The target is a Rieske domain-containing protein from Flavobacteriaceae, possibly just one domain of it. Its sequence is: MKKNIFFIAFIFTLLGCGSDESFDNNPYLATPSFKYAINLELPKYANINNPGSAIYVNEPYVGISGVFVYNYGGGSFTAWEAACPNHIPDNDCRRMDLSSPIVTCPCDDYKYDLLTGGALADQEDDKKYYPLQAYHVRYSASTNVITISN

The starting design is a 74-residue minibinder: MEKKVEELVKKKAPEISEEGMKAARKLIRAAQSEEDKSEKINEALQGLFKFTQKNGLTPKENKALAEIIRLVLG

Predicted complex (target, then binder):
Amino acid sequence: MKKNIFFIAFIFTLLGCGSDESFDNNPYLATPSFKYAINLELPKYANINNPGSAIYVNEPYVGISGVFVYNYGGGSFTAWEAACPNHIPDNDCRRMDLSSPIVTCPCDDYKYDLLTGGALADQEDDKKYYPLQAYHVRYSASTNVITISN
Amino acid sequence: MEKKVEELVKKKAPEISEEGMKAARKLIRAAQSEEDKSEKINEALQGLFKFTQKNGLTPKENKALAEIIRLVLG
């Protein structure tokens, strides 16, 4: 009797214990910890100023392979990981190529829309793709600073 | 606007989960806010993309998502 009770409790513990992470992570990409402030008044970020524009932020310890920042307009932004989301980064295709608002993986030629992070419709329509990895964004209108973090 | 967007979501993604529809409604409400609009939109987008990252996304679903975001924000 005690063995059966411990076995049942053990099963419930396993079911609960695994759920603390609460999500399926992309199996190809790390989840780096970082925080970086982007002062939009600096000339090097001028390309982000218009809605629909994007920039590539390549700084040490910012993302895995850097970050694309997309401007929706009205002070709304999304930050996307520059590493390809559907394979492990390597030296030949460590990051995607930006032709705003599209990014392209140079190894598998997959294309993604920076508006959504999702694979474009000119690829296999019914295939699930890992979308671009998103990072947290906060925008301060008073300082005109985007803070990206993970 | 919310009912029109919900009808579009159901037409384009009829098998959308309640979690996915809740994320879409949060974005719609954020876009209609009079106070802290950009901050609420940023929070809603992050929640929406957490949902899509968790579930994966087909190109067909992505096309529908792009249409919804353009309608709501744009």

The site combines target strands, including Tyr72, Thr78, Trp80 and His136, with loops, notably the stretch from Leu115 to Tyr135. The binder meets it with helices 3 and 4 and the loop between them. All structures and binding outcomes here are computed, and none is measured.

## Variant 1

Q: Is binding impaired by Thr52→Ile/Gly56→Met/Glu61→Pro?

A: Yes, predicted binding is impaired, so the starting design remains the running best. Ile52 and Met56 make fuller contact with the target's loops, but Pro61, on helix 4, gives up the salt bridge to target Lys128. The binder also shifts, losing hydrogen bonds from Gln46 and Leu57. No single mutation can be blamed.

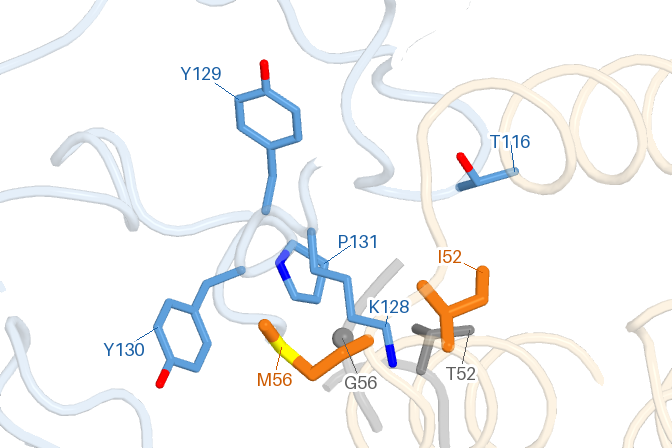
Gly56→Met and Thr52→Ile near target Thr116, Lys128, Tyr130 and Pro131, with old side chains gray, new ones orange and target residues blue. Each close-up shows one of several predicted models, with close polar atoms joined by dashes; the text goes by what most predictions agree on, which may be fewer bonds.

## Variant 2

Q: Could Phe49→Gly give the binder a tighter hold on the target?

A: No, the modelled hold is far looser, and Phe49 stays. From helix 3, its ring rests against target Thr78, Trp80 and Thr116. Glycine keeps none of these contacts, and the binder moves. Removing the ring probably leaves a hollow in the interface, and glycine may also weaken the helix.

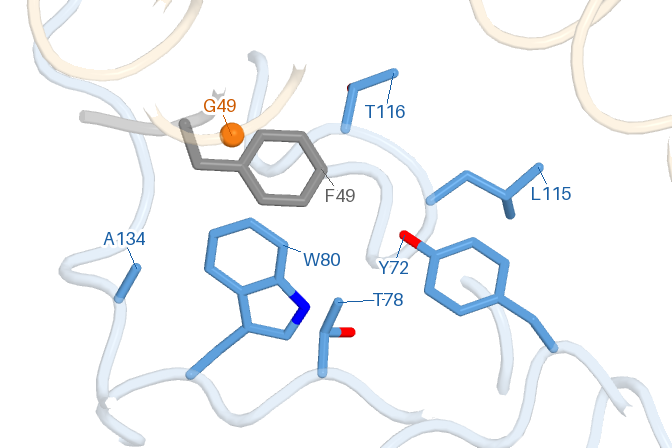
Phe49→Gly with target Thr78, Trp80 and Thr116.

## Variant 3

Q: Please excuse the basic question, but what does Pro59→Val do to affinity for the target?

A: It leaves predicted affinity about the same, and proline is retained. At the start of helix 4, Pro59 nestles among target loop residues including Leu120, Ala121 and Tyr129. Valine keeps only Ala121, but the repositioned binder gains a salt bridge from Glu39 to target Arg138, which may compensate.

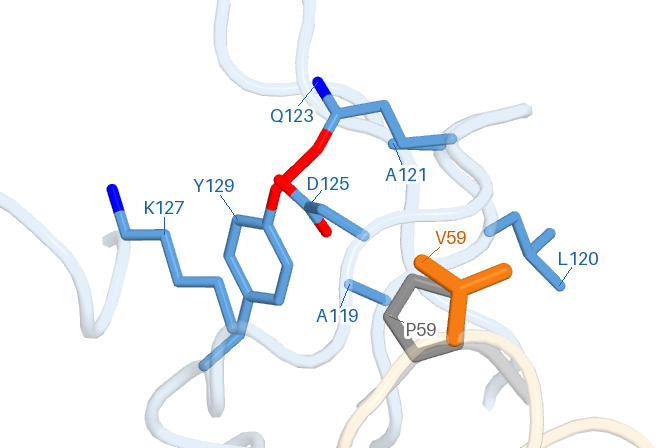
Pro59→Val with target Leu120, Ala121, Asp125 and Tyr129.

## Variant 4

Q: Does Arg70→Glu impair binding?

A: No, predicted binding is preserved, with no gain to carry forward. Both side chains lie against target Leu115 from helix 4, although the binder settles differently. The contact probably uses their hydrocarbon stems, so the sign of the charge matters little.

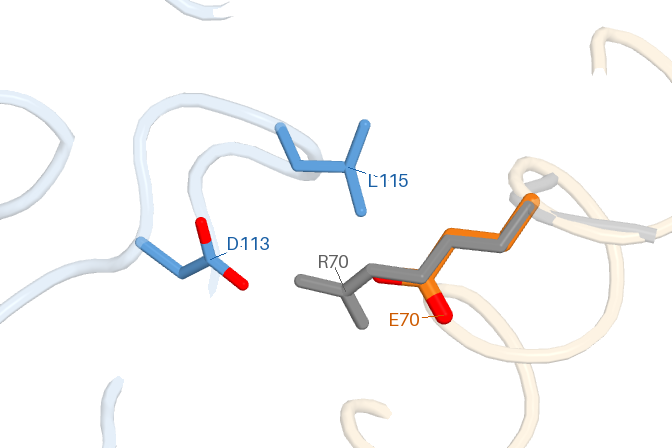
Arg70→Glu with target Asp113 and Leu115.

## Variant 5

Q: Could Gln46→Tyr tighten the binder's hold?

A: Yes, the predicted hold is tighter, and this becomes the running best. Gln46, on helix 3, hydrogen-bonds to target His136 and the Val137 backbone. Tyrosine trades those bonds for packing against Tyr135 and His136. As the binder adjusts, its Glu43 takes over bonding to His136 and its Lys50 bonds to the target's Ala134 backbone. The ring and these new bonds together plausibly explain the gain.

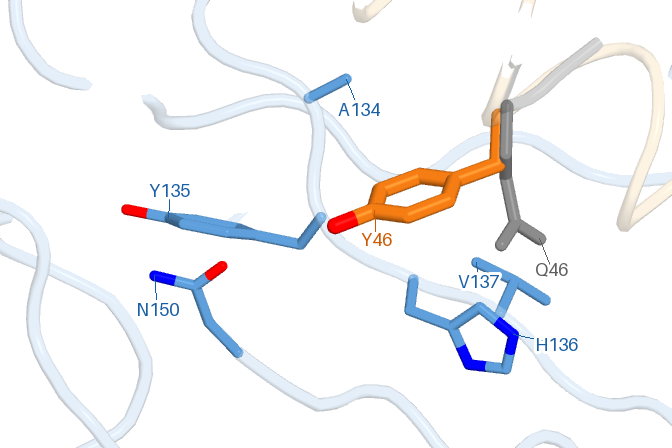
Gln46→Tyr with target Tyr135, His136 and Val137.

## Variant 6

Q: What does Ala66→Arg do to affinity?

A: Computed affinity is essentially unchanged, so alanine stays. From helix 4, Ala66 only grazes the target, whereas arginine forms a salt bridge with Asp113 and leans on Leu115. The cost of immobilizing a long side chain and stripping water from its charge may cancel the benefit.

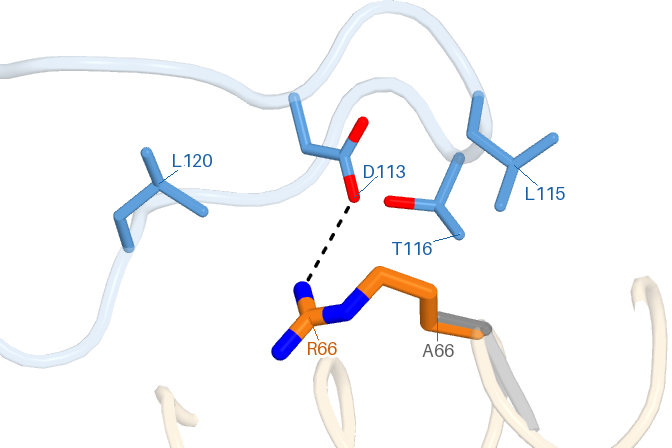
Ala66→Arg with target Asp113, Leu115 and Thr116.

## Variant 7

Q: Is binding impaired by Glu39→Met?

A: No, it is preserved in the model, and the running best stands. Glu39, on helix 3, merely brushes target Arg138, and methionine finds no lasting partner. There seems little to lose here.

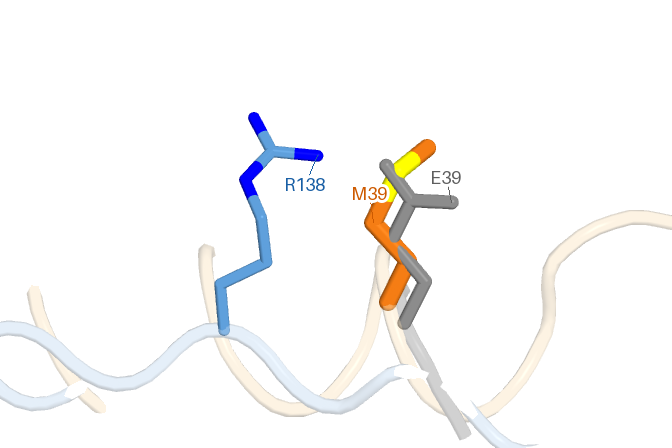
Glu39→Met with target Arg138.

## Variant 8

Q: Could Thr52→Trp/Leu57→Ile/Glu61→Asp give a tighter hold?

A: No, a looser hold is predicted, and all three are dropped. Trp52, despite its bulk, still only skims target Pro131. In the binder's loop, Ile57 keeps the backbone bond to target Tyr129 and adds contact with Pro131. The shorter Asp61 loses the Lys128 salt bridge, while binder Lys54 and Asn62 lose hydrogen bonds. That bridge also disappears in variant 1, making it a suspect, though neither variant isolates it.

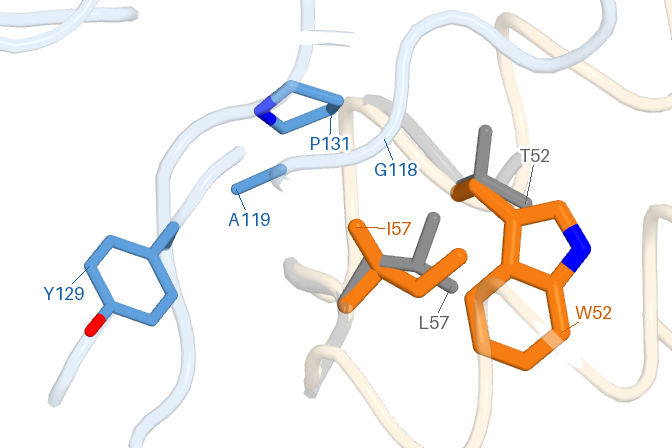
Leu57→Ile and Thr52→Trp with target Tyr129 and Pro131.

## Variant 9

Q: A simple question: how does Tyr46→Phe affect affinity?

A: It leaves the expected affinity much as it is, and Tyr46 remains. Phenylalanine still sits against target Tyr135 and His136 and also meets Ala134. This suggests that the ring matters and the hydroxyl is dispensable.

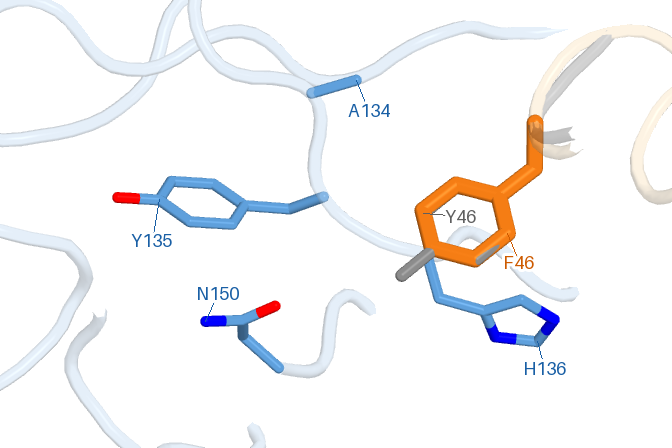
Tyr46→Phe with target Ala134, Tyr135 and His136.

## Variant 10

Q: Does binding suffer with Lys54→Arg?

A: No, predicted binding holds level, and lysine is kept. Near the end of helix 3, Lys54 makes backbone hydrogen bonds with target Phe23 and Asp24 and rests against Asp24. Arginine has only glancing contact with either, so these interactions appear to contribute little.

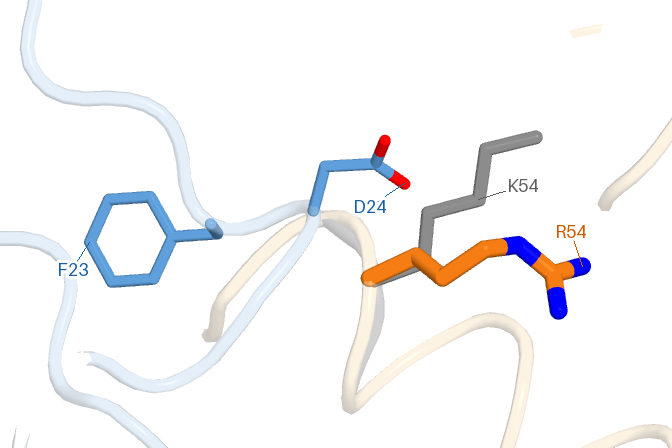
Lys54→Arg with target Phe23 and Asp24.

## Variant 11

Q: Could Gly56→Leu give the binder a tighter hold?

A: Yes, the modelled hold tightens, making this the running best. Glycine, in the binder's loop, hardly reaches the target, while leucine settles against Lys128 and Tyr130. The added nonpolar contact apparently outweighs the backbone bonds lost by binder Lys54 and Leu57. Methionine reaches the same residues in variant 1, where the accompanying mutations may mask any benefit.

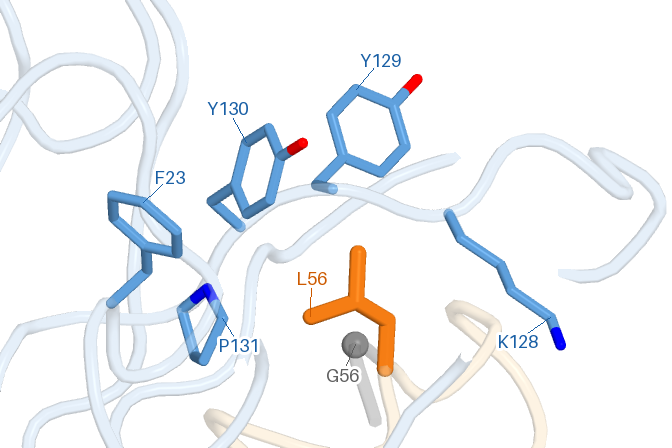
Gly56→Leu with target Lys128, Tyr129 and Tyr130.

## Variant 12

Q: What happens to affinity with Glu43→Ile/Gln53→Met/Ala66→Ser?

A: Predicted affinity falls sharply, and the set is discarded. On helix 3, Ile43 cannot keep glutamate's hydrogen bond to target His136. Met53 abandons Pro131, Gln133 and the bond to the Ala134 backbone, touching target Asn26 instead. Ser66 gains contact with Thr116. The lost polar contacts are a likely cause, but the three effects cannot be separated.

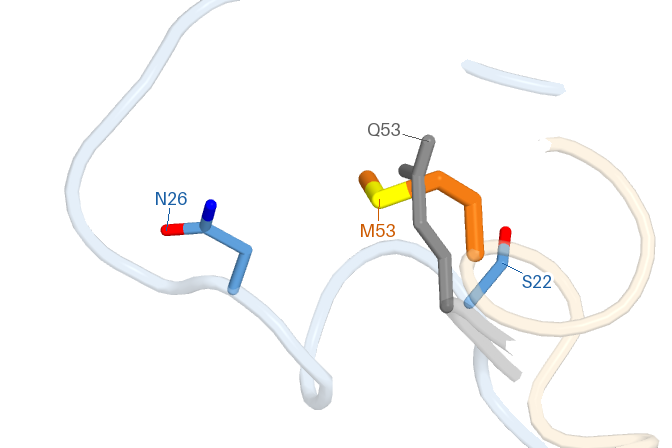
Gln53→Met with target Ser22 and Asn26, the old binder overlaid on the new pose.

## Variant 13

Q: Is binding impaired by Leu45→Tyr/Phe49→Arg/Lys63→Arg?

A: Yes, severely in the prediction, so none is adopted. Tyr45, on helix 3, keeps target Tyr72 and extends to Thr78 and Leu115. Arg49 retains Trp80 and bonds to the Tyr135 backbone, but leaves Thr78 and Thr116. Arg63 exchanges contact with Gln123 for a bond to the Leu120 backbone. Meanwhile, binder Asn42 loses its bonds to the backbone of target Gly75 and Phe77. Crowding at 45 or a partly buried charge at 49 could be responsible.

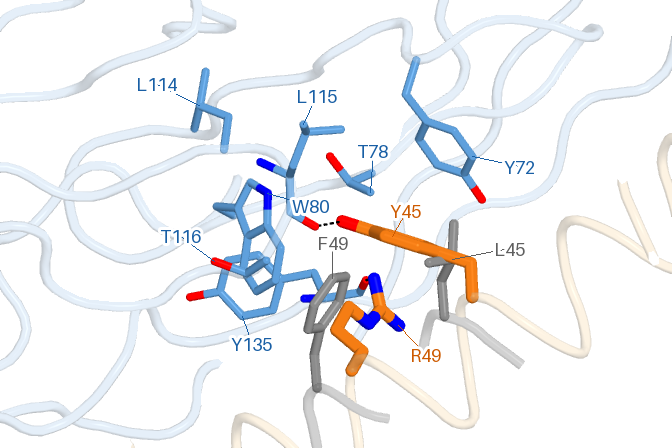
Phe49→Arg and Leu45→Tyr with target Tyr72, Thr78, Trp80 and Leu115.

## Variant 14

Q: Could Phe49→Lys/Asn62→Val/Leu65→Tyr strengthen the hold?

A: No, the computed hold is much looser, and the running best is unchanged. Lys49 hydrogen-bonds to target Thr78 and still meets Trp80, but loses Thr116. On helix 4, Val62 keeps contact with Gly118, while Tyr65 scarcely reaches Thr116, against which leucine fits. Losing the Phe49 ring is again a plausible cause, though the other mutations may contribute.

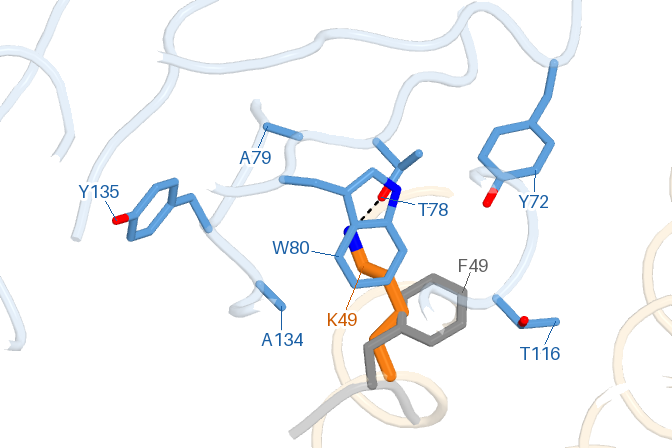
Phe49→Lys with target Thr78, Trp80, Thr116 and Ala134.

## Variant 15

Q: Forgive the basic question, but what does Leu8→Ile/Glu15→Gly/Thr52→Leu do to affinity?

A: It raises predicted affinity, and all three mutations join the running best. Position 8, in helix 1, and position 15, in a loop, make no stable target contact before or after. Leu52, like threonine, only brushes target Pro131. Elsewhere, binder Thr58 and Lys60 gain contacts with target Asp125, while some other contacts fade. The mutated residues' own contacts do not explain the improvement, and none can be credited alone.

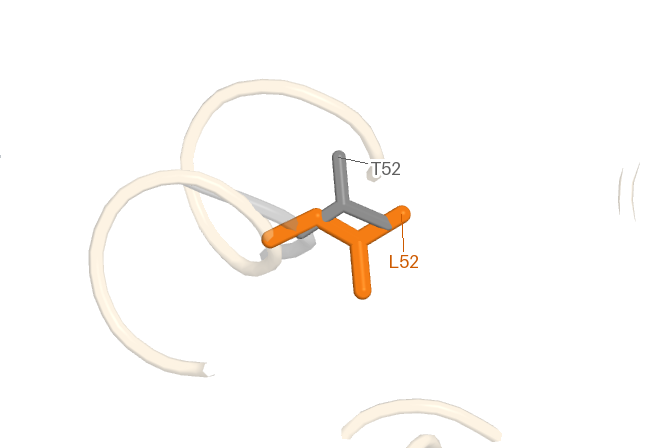
Thr52→Leu, with no target residue close enough to be drawn.

## Variant 16

Q: Is binding impaired by Leu45→Asp?

A: Yes, predicted binding is greatly impaired, and Leu45 stays. Leucine lies against the ring of target Tyr72. With aspartate, the binder cannot be placed reliably, so its new contacts are unknown. A short, charged side chain probably suits this nonpolar contact poorly.

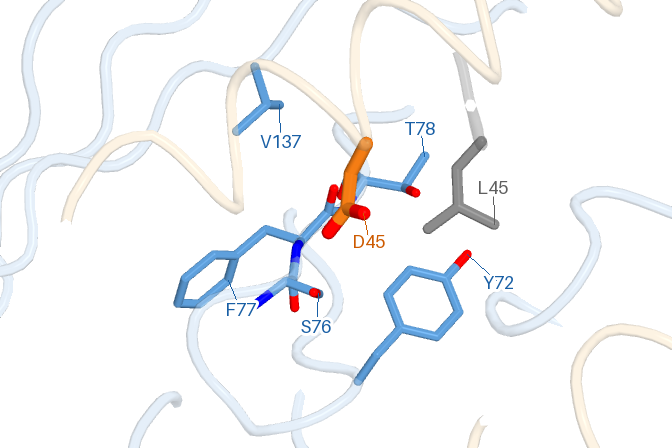
Leu45→Asp with target Tyr72, Ser76 and Thr78, the variant overlaid on the earlier design's pose.

## The resulting design

The best design overall is variant 15, carrying Leu8→Ile/Glu15→Gly/Gln46→Tyr/Thr52→Leu/Gly56→Leu. It is predicted to bind far better than the start, with a confidently modelled interface. Its sequence is: MEKKVEEIVKKKAPGISEEGMKAARKLIRAAQSEEDKSEKINEALYGLFKFLQKNLLTPKENKALAEIIRLVLG

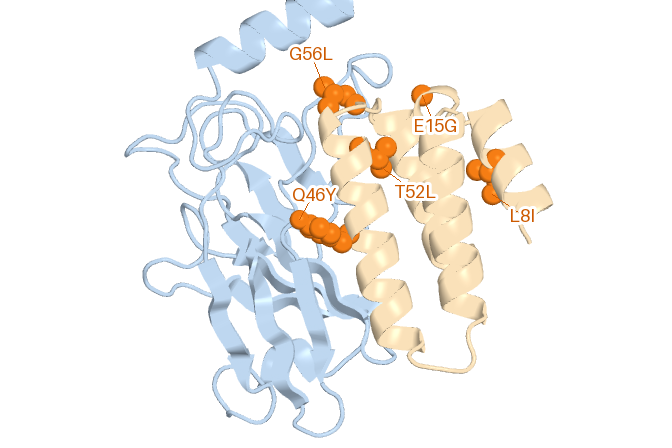
The whole final complex, with the target pale blue, the binder pale orange and side chains that differ from the start as orange spheres.

## What this target wants

The predictions favor a nonpolar core on the binder's helix 3, with Leu45 against target Tyr72 and Phe49 against Thr78, Trp80 and Thr116. They also favor an aromatic ring at binder position 46, beside target Tyr135 and His136, and leucine at 56, against Lys128 and Tyr130. Binder Leu65, Ile69 and Leu73 extend the nonpolar surface, though none is tested alone.

Around this core, the favored designs keep hydrogen bonds from binder Asn42 to the target's Gly75 and Phe77 backbone, from Glu43 to His136, and from Gln53 to the Ala134 backbone. They also keep Glu61. The evidence for these comes only from combined mutations. Binder positions 39, 54, 59, 66 and 70 tolerate the single substitutions tried.

The predictions argue against removing the ring at 49 or placing a negative charge at 45 and, less directly, against a positive charge at 49. An extra salt bridge or hydrogen bond does not by itself ensure better predicted binding.